How do you grip a surface where greasy side chains, charges of both signs and the backbone of a strand all lie close together? That is the problem posed by this site on a secreted protein from Kitasatospora, and our binder is a nanobody. Every structure and effect on binding here is a computed prediction, presumably a sensible guess, and none has been measured.

The target, possibly a single domain of the protein: MTTPLLLFVTLDGVNHPLASCRWVRYDPNGCATGSAPGTTAVDADTAATHFTSTRRDRAREHRRGVRYRLVALEEWREHVKPCLLGECTHQNAA

The starting nanobody: QVQLVESGGGLVQAEGSLRLSCLVSGDIDNVEAMGWYRQAPGKQREFVARITDDGKIKYADSVRGRFTISKDNSKKTLYLQMGSLQPEDTAVYYCRLAGLLVYWGQGTQVTVSS

Backbone model:
Amino acid sequence: MTTPLLLFVTLDGVNHPLASCRWVRYDPNGCATGSAPGTTAVDADTAATHFTSTRRDRAREHRRGVRYRLVALEEWREHVKPCLLGECTHQNAA
Amino acid sequence: QVQLVESGGGLVQAEGSLRLSCLVSGDIDNVEAMGWYRQAPGKQREFVARITDDGKIKYADSVRGRFTISKDNSKKTLYLQMGSLQPEDTAVYYCRLAGLLVYWGQGTQVTVSS
Repeated sequence: MTTPLLLFVTLDGVNHPLASCRWVRYDPNGCATGSAPGTTAVDADTAATHFTSTRRDRAREHRRGVRYRLVALEEWREHVKPCLLGECTHQNAA
Repeated sequence: QVQLVESGGGLVQAEGSLRLSCLVSGDIDNVEAMGWYRQAPGKQREFVARITDDGKIKYADSVRGRFTISKDNSKKTLYLQMGSLQPEDTAVYYCRLAGLLVYWGQGTQVTVSS
């Protein structure tokens, strides 16, 4: 837990420390259904393997509209975390 | 990986009390929040209470003042102390954990007789 995270990513033209970002799993309705630290992966395909272990299931969820996005701390606090806490007004996707 | 098992439900008379427990098993690092939801027959599942990892608590208006959420990290257990129970509180109560994914327990029945 003492390793500094020096990696940065550019999101919407702004640099963010990767450690401050979150990978978020979105269902087709736009609800957040999972999250992982930004350092979990450097791209969405790799991130998806941490949420859904088999290639078949990843392909199926992608066809359904599930998407993985890296989000910055502000978006996480303001929009994503409330949805994960069950406080958003999105549809309750099964 | 992660499993949630609720217990403590049952039949209780109006104005009575129950304490629900939710035992978390598996790897629970990186939990953002845990909470309780309930679903009465023919109704949508509704929020009851949640506690975030940093200790912030929120209650549904219908239970504020009567229910208390708490957790014991050493026992990996989330609690819901329910007091002043009314027939309207009759429902299946579900534990929810938001971590890598959102996980739900299988539920425990609470029935409040008048």

Numbering runs sequentially along each chain and follows no antibody scheme. At the start, the binder's CDR3 loop pairs its backbone with the target strand at Thr33 and Ser35. Binder Arg96 and framework Tyr37 hydrogen-bond to the backbone of target Leu84 and Leu85, respectively, at the end of a helix, while CDR1 and CDR2 supply salt bridges and nonpolar contacts. Each trial modifies the best design so far.

We begin in CDR3, with asparagine in place of Arg96 and phenylalanine in place of Leu100. The pair is predicted to be damaging. Originally, Arg96 bonds to target Leu84, and Leu100 lies against target Phe51 while pairing its backbone with Ser35. The variant cannot be placed reliably, so we cannot see which interaction suffers.

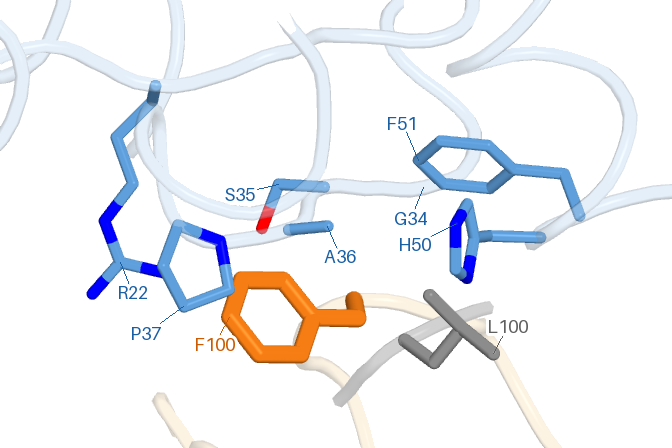
Phenylalanine in place of Leu100, overlaid on the earlier pose near target Ser35 and Phe51, with the old side chain gray, the new one orange and target residues blue. In every panel, a dashed line is a polar contact in that particular model; the description keeps to bonds found in a majority of the models.

Next come tyrosine in place of Ala98 and serine in place of Leu100. The modelled interface deteriorates sharply, and the binding geometry becomes uncertain. Tyrosine may crowd the spot where Ala98 meets target Leu84, or serine may offer Phe51 too little nonpolar surface.

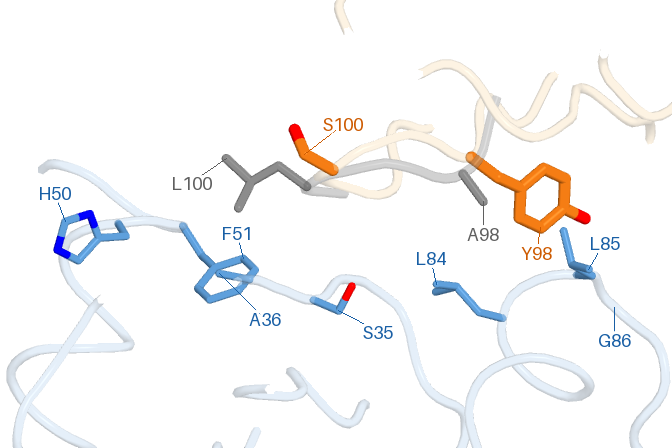
Tyrosine in place of Ala98 and serine in place of Leu100, with target Phe51, Leu84 and Leu85.

The third trial puts isoleucine in place of Val102, also in CDR3. Predicted affinity is much higher, and this becomes the best design so far. Both residues touch target Thr33 and share a backbone hydrogen bond with it, while binder Ala33 loses contact with target Leu85. The extra carbon may fill space better, but the contacts do not explain so large a gain.

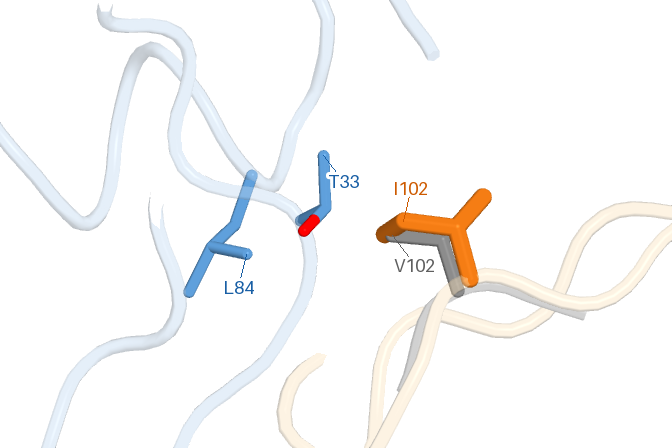
Isoleucine in place of Val102, with target Thr33 and Leu84.

Now consider phenylalanine in place of Arg50 in CDR2, with histidine in place of Leu101 in CDR3. The combination is predicted to be neutral and is not kept. Phe50 gives up the salt bridge to target Glu87 but touches both Glu87 and Leu85. His101 stays against target Arg25 and trades nonpolar contact with Phe51 for a hydrogen bond to its backbone. Target Ser35 also switches partners, from binder Leu100 to Glu32. Gains and losses may cancel.

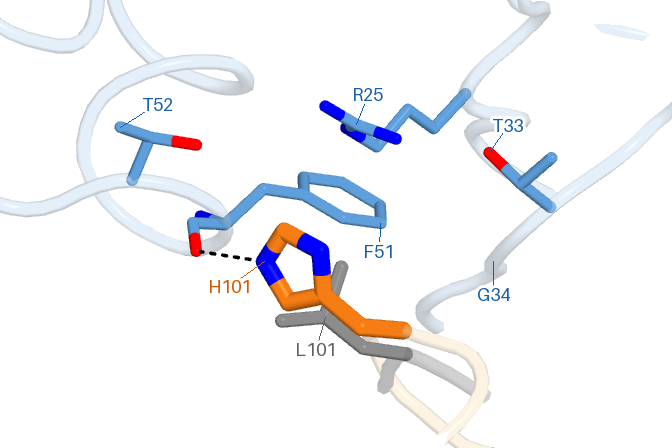
Histidine in place of Leu101, with target Arg25 and Phe51.

The fifth trial has leucine in place of Thr52 in CDR2 and asparagine in place of Arg96. Predicted affinity is much lower. The original residues hold target Leu85 and Leu84, and no dependable arrangement emerges without them. Asn96 has now appeared in two setbacks, though never alone.

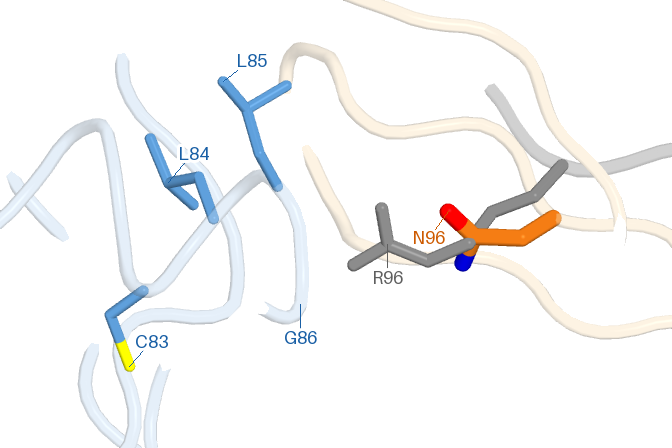
Asparagine in place of Arg96, with target Cys83 through Gly86.

What about glycine in place of Arg50? This is predicted to be strongly deleterious. Glycine has no side chain to cover target Leu85 or pair with Glu87, which is a plausible cause, although the variant's position on the target is unresolved.

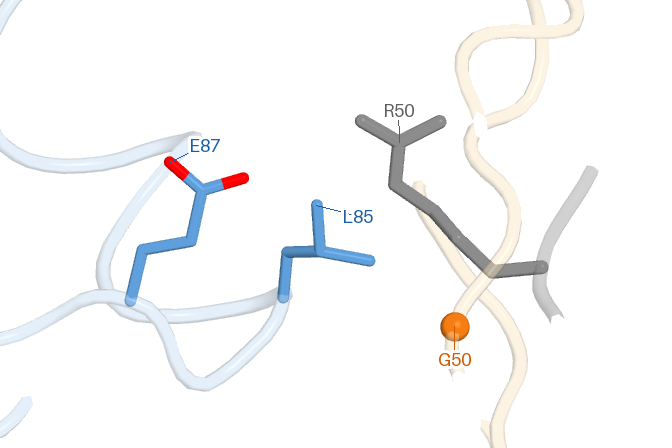
Glycine in place of Arg50, with target Leu85 and Glu87.

Back in CDR3, we put glutamate in place of Gly99. The modelled interface deteriorates severely. Gly99 makes a backbone hydrogen bond with target Ser35, whereas the variant yields no trustworthy complex. Perhaps the loop accommodates a negative charge poorly here.

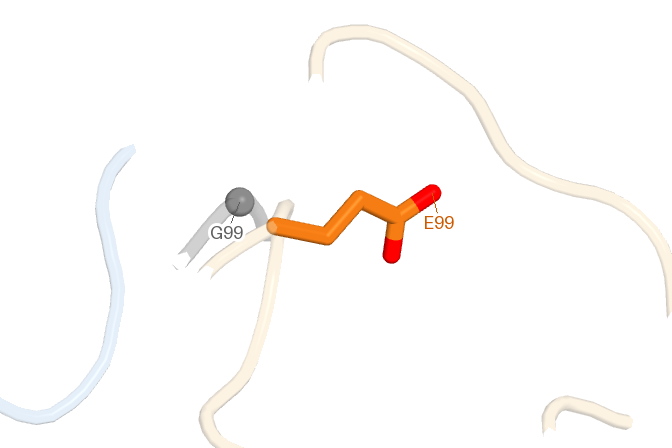
Glutamate in place of Gly99, with no target residue near enough to draw.

The eighth trial moves to CDR1, with tryptophan in place of Glu32. It is predicted to be very damaging. The ring keeps contact with target Trp76 and adds Lys81, Leu84 and Leu85, but the salt bridge to Arg22 goes. Binder Gly99 also lets go of target Ser35, and Leu101 of target Arg25. A bulky residue may thus gain local contacts while unseating a neighbouring loop.

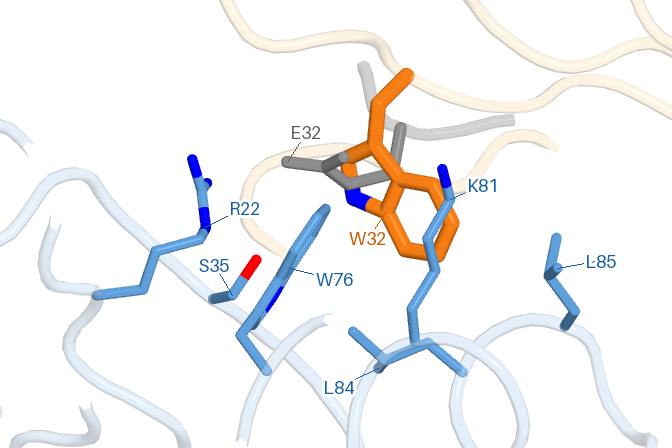
Tryptophan in place of Glu32, with target Arg22, Trp76 and Lys81.

With glutamate in place of Asp29 and valine in place of Ile102, predicted affinity is lower. Neither acid at CDR1 position 29 engages the target consistently. Valine preserves the contacts with target Thr33, but binder Arg50 slips off target Leu85. Since this undoes the earlier gain at 102, valine is the likelier cause.

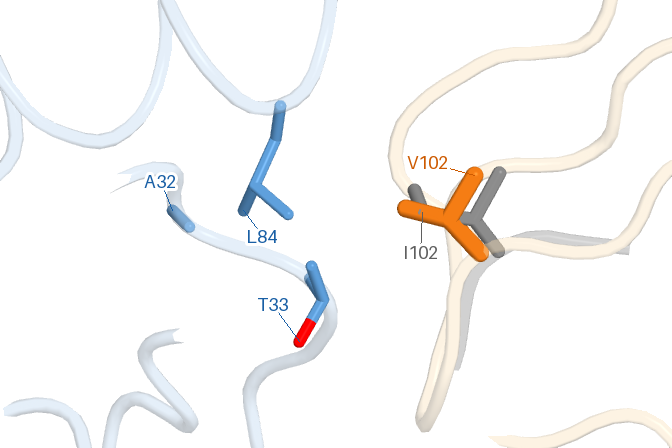
Valine in place of Ile102, with target Ala32, Thr33 and Leu84.

The tenth trial reverses a charge, with glutamate in place of Arg50. It is predicted to be highly deleterious, and no convincing complex forms in the model. An acid now replaces the partner of target Glu87, so repulsion is a reasonable inference, perhaps along with poorer coverage of Leu85.

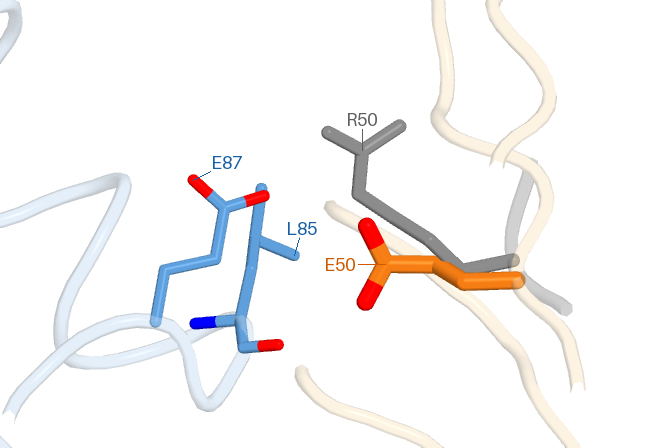
Glutamate in place of Arg50, with target Leu85 and Glu87.

Next we take aspartate in place of Thr52 and glutamate in place of Arg96. The modelled interface deteriorates greatly. Both original residues meet the end of the target helix, and the new contacts cannot be assigned. Such helix ends tend to expose carbonyl oxygens, to which arginine can donate hydrogen bonds and a carboxylate cannot, though Asp52 may contribute too.

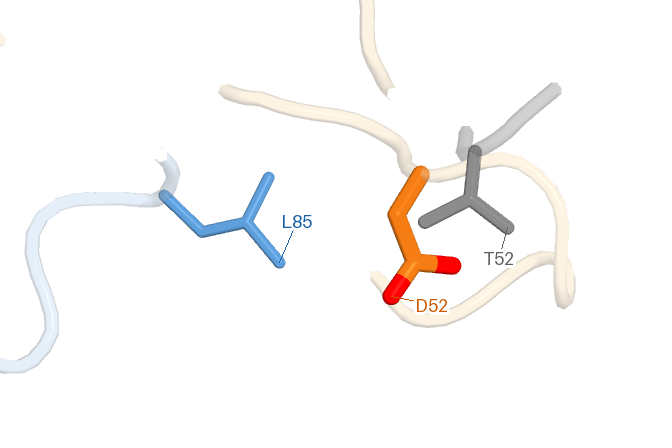
Aspartate in place of Thr52, with target Leu85.

The twelfth trial combines glutamate in place of Thr52 with histidine in place of Leu101. This is predicted to be advantageous, and both mutations are carried forward. Glu52 retains the contact with target Leu85 and adds a salt bridge to Lys81. His101 again rests on target Arg25 and bonds to the Phe51 backbone. Binder Glu32 and Ala98 gain contact with target Leu84, and Glu32 replaces Leu100 in bonding to Ser35. The new salt bridge is an appealing explanation, but neither mutation is tested alone.

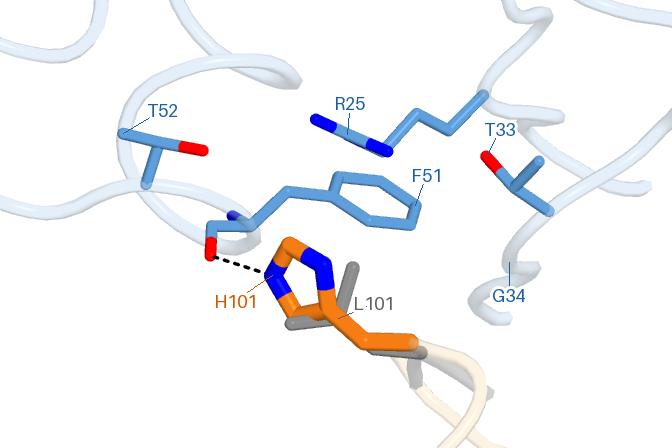
Histidine in place of Leu101, with target Arg25, Thr33 and Phe51.

Then come aspartate in place of Glu32 and arginine in place of Ile102. They are predicted to be tolerated, leaving the best design so far unchanged. Asp32 keeps glutamate's partners, including target Arg22, and Arg102 keeps isoleucine's, now Thr33 and Leu84, perhaps using its hydrocarbon stem. Added contacts, such as a hydrogen bond from binder Asn30 to target Arg22, bring no evident net benefit.

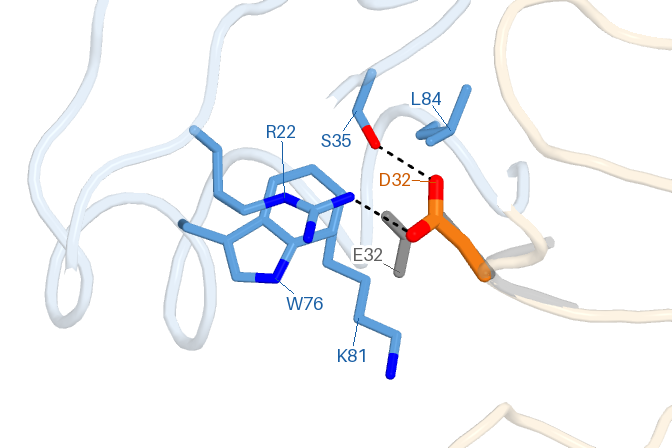
Aspartate in place of Glu32, with target Arg22, Ser35, Trp76 and Leu84.

The fourteenth trial puts tyrosine in place of Asp53 in CDR2 and methionine in place of Gly99. Predicted affinity is lower. Tyr53 exchanges a salt bridge with target Lys81 for contact with Trp76, and binder Glu52 comes away from target Leu85. Met99 keeps the backbone bond to target Ser35, so the cost may lie in CDR2, although we cannot separate the two mutations.

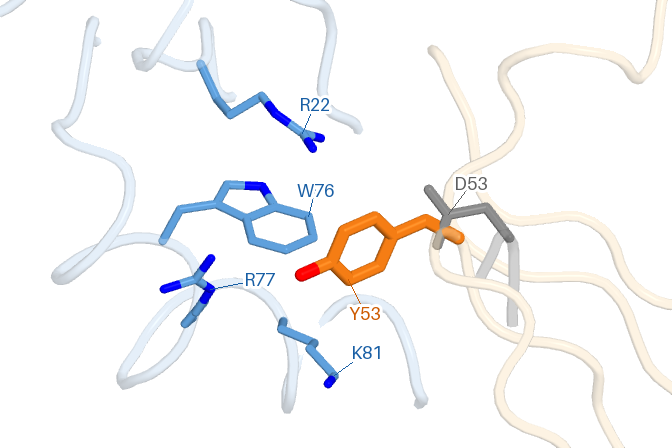
Tyrosine in place of Asp53, with target Trp76 and Lys81.

Now take lysine in place of Arg50 and methionine in place of Ile102. Together they are predicted to be severely damaging. Lys50 still pairs with target Glu87 but leaves Leu85, although binder Ala33 now touches that leucine. Met102 holds target Thr33 but loses Leu84. The polar links survive, which suggests that the fit around these leucines matters as well.

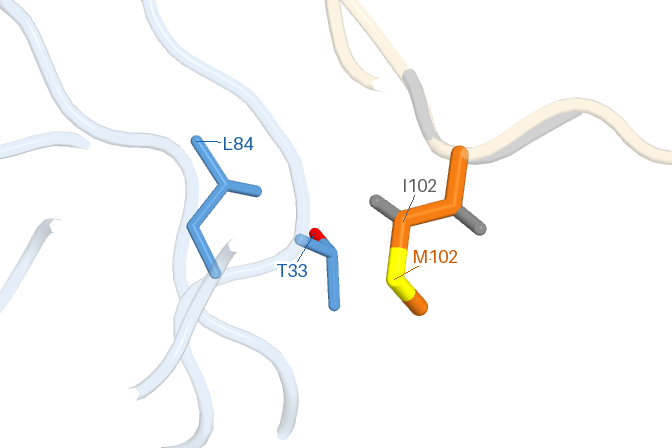
Methionine in place of Ile102, with target Thr33 and Leu84.

With tyrosine in place of Arg50 and valine in place of Arg96, the modelled interface deteriorates sharply. Tyr50 covers target Leu85 without bridging to Glu87, and Val96 has no side-chain donor for the Leu84 backbone. Binder Asp53 also loses its salt bridge to target Lys81, even as Glu52 settles against that lysine. Any of these losses could contribute.

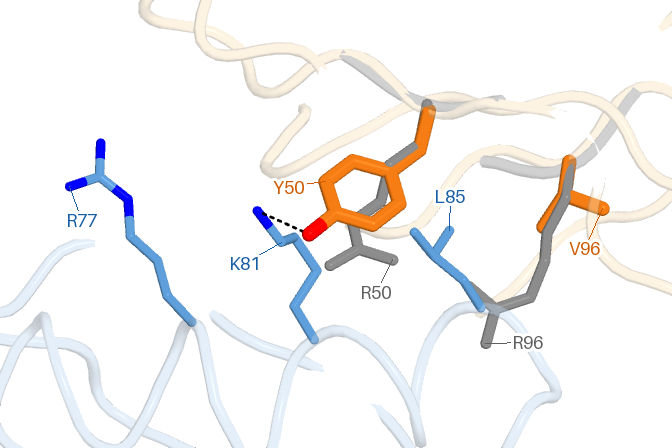
Tyrosine in place of Arg50 and valine in place of Arg96, with the old binder overlaid on the new pose near target Arg77, Lys81 and Leu85.

The seventeenth trial brings isoleucine in place of Glu32 and glutamine in place of Gly99. The modelled interface improves, and both mutations are kept. Ile32 gives up target Arg22, Ser35 and Leu84, and lies against Trp76 and Lys81, while Gln99 preserves the backbone bond to Ser35. Binder Asn30 picks up target Pro37, and Ala98 loses Leu84. A medium-sized hydrophobic residue may suit the tryptophan ring and lysine stem, but the credit belongs to the pair. We also learn that position 99 need not be glycine.

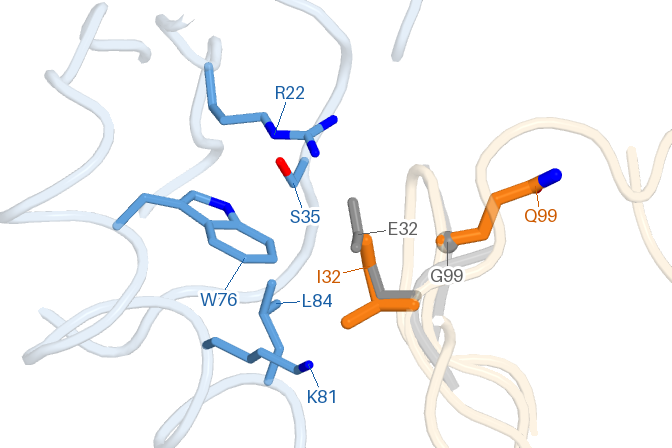
Isoleucine in place of Glu32 and glutamine in place of Gly99, with target Ser35, Trp76 and Lys81.

Next is tyrosine in place of Arg96, on its own. Predicted affinity is much lower. The hydrogen bond to the target Leu84 backbone disappears, tyrosine finds no lasting partner, and binder His101 loses target Arg25. New contacts from binder Ile32, Ala33 and Arg50 to the target's leucines do not compensate. This isolates the importance of Arg96, which the paired mutations only suggest.

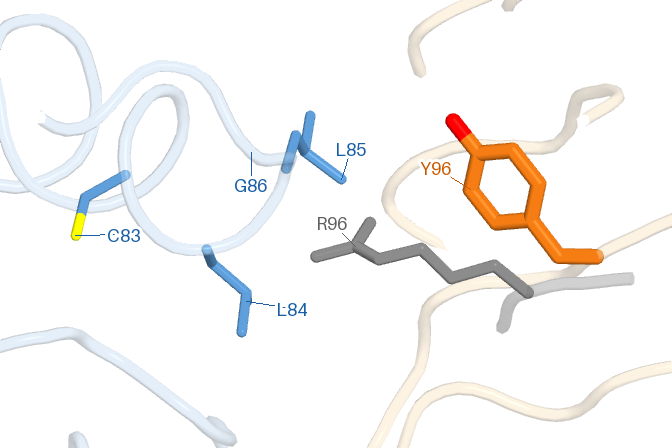
Tyrosine in place of Arg96, with target Cys83 through Gly86.

The best design overall comes from the seventeenth trial and carries Ile32, Glu52, Gln99, His101 and Ile102. Its interface is modelled with confidence, and its predicted affinity is much higher than at the start.

Its sequence is: QVQLVESGGGLVQAEGSLRLSCLVSGDIDNVIAMGWYRQAPGKQREFVARIEDDGKIKYADSVRGRFTISKDNSKKTLYLQMGSLQPEDTAVYYCRLAQLHIYWGQGTQVTVSS

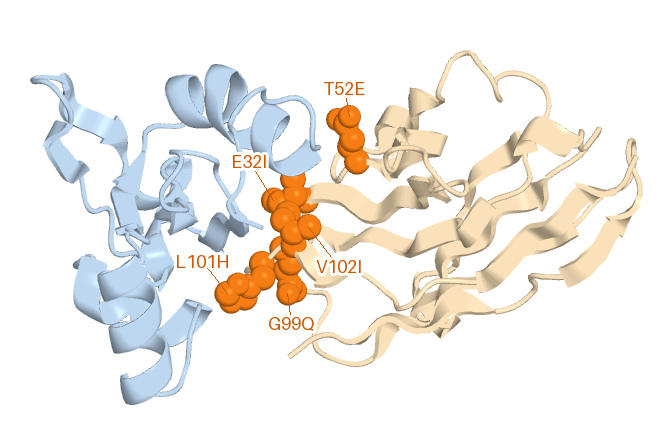
The whole final complex, with the target pale blue, the binder pale orange and the side chains that differ from the start as orange spheres.

So what does this target want from a binder? Around the end of its helix, the predictions favor Arg96 bonding to the target's Leu84 backbone, and Arg50 both covering Leu85 and pairing with Glu87. Binder Tyr37 and Lys58 join in there, though neither is varied. The predictions also favor acids at binder positions 52 and 53 facing target Lys81, and a modest side chain at 32 against Trp76.

Along the target strand, they favor backbone pairing through binder positions 99 and 102. Isoleucine at 102 is the clearest single gain, while Gln99 and His101 are supported only in combination with other mutations. They argue against tryptophan at 32, glutamate at 99, glycine or glutamate at 50, and giving up the arginine at 96.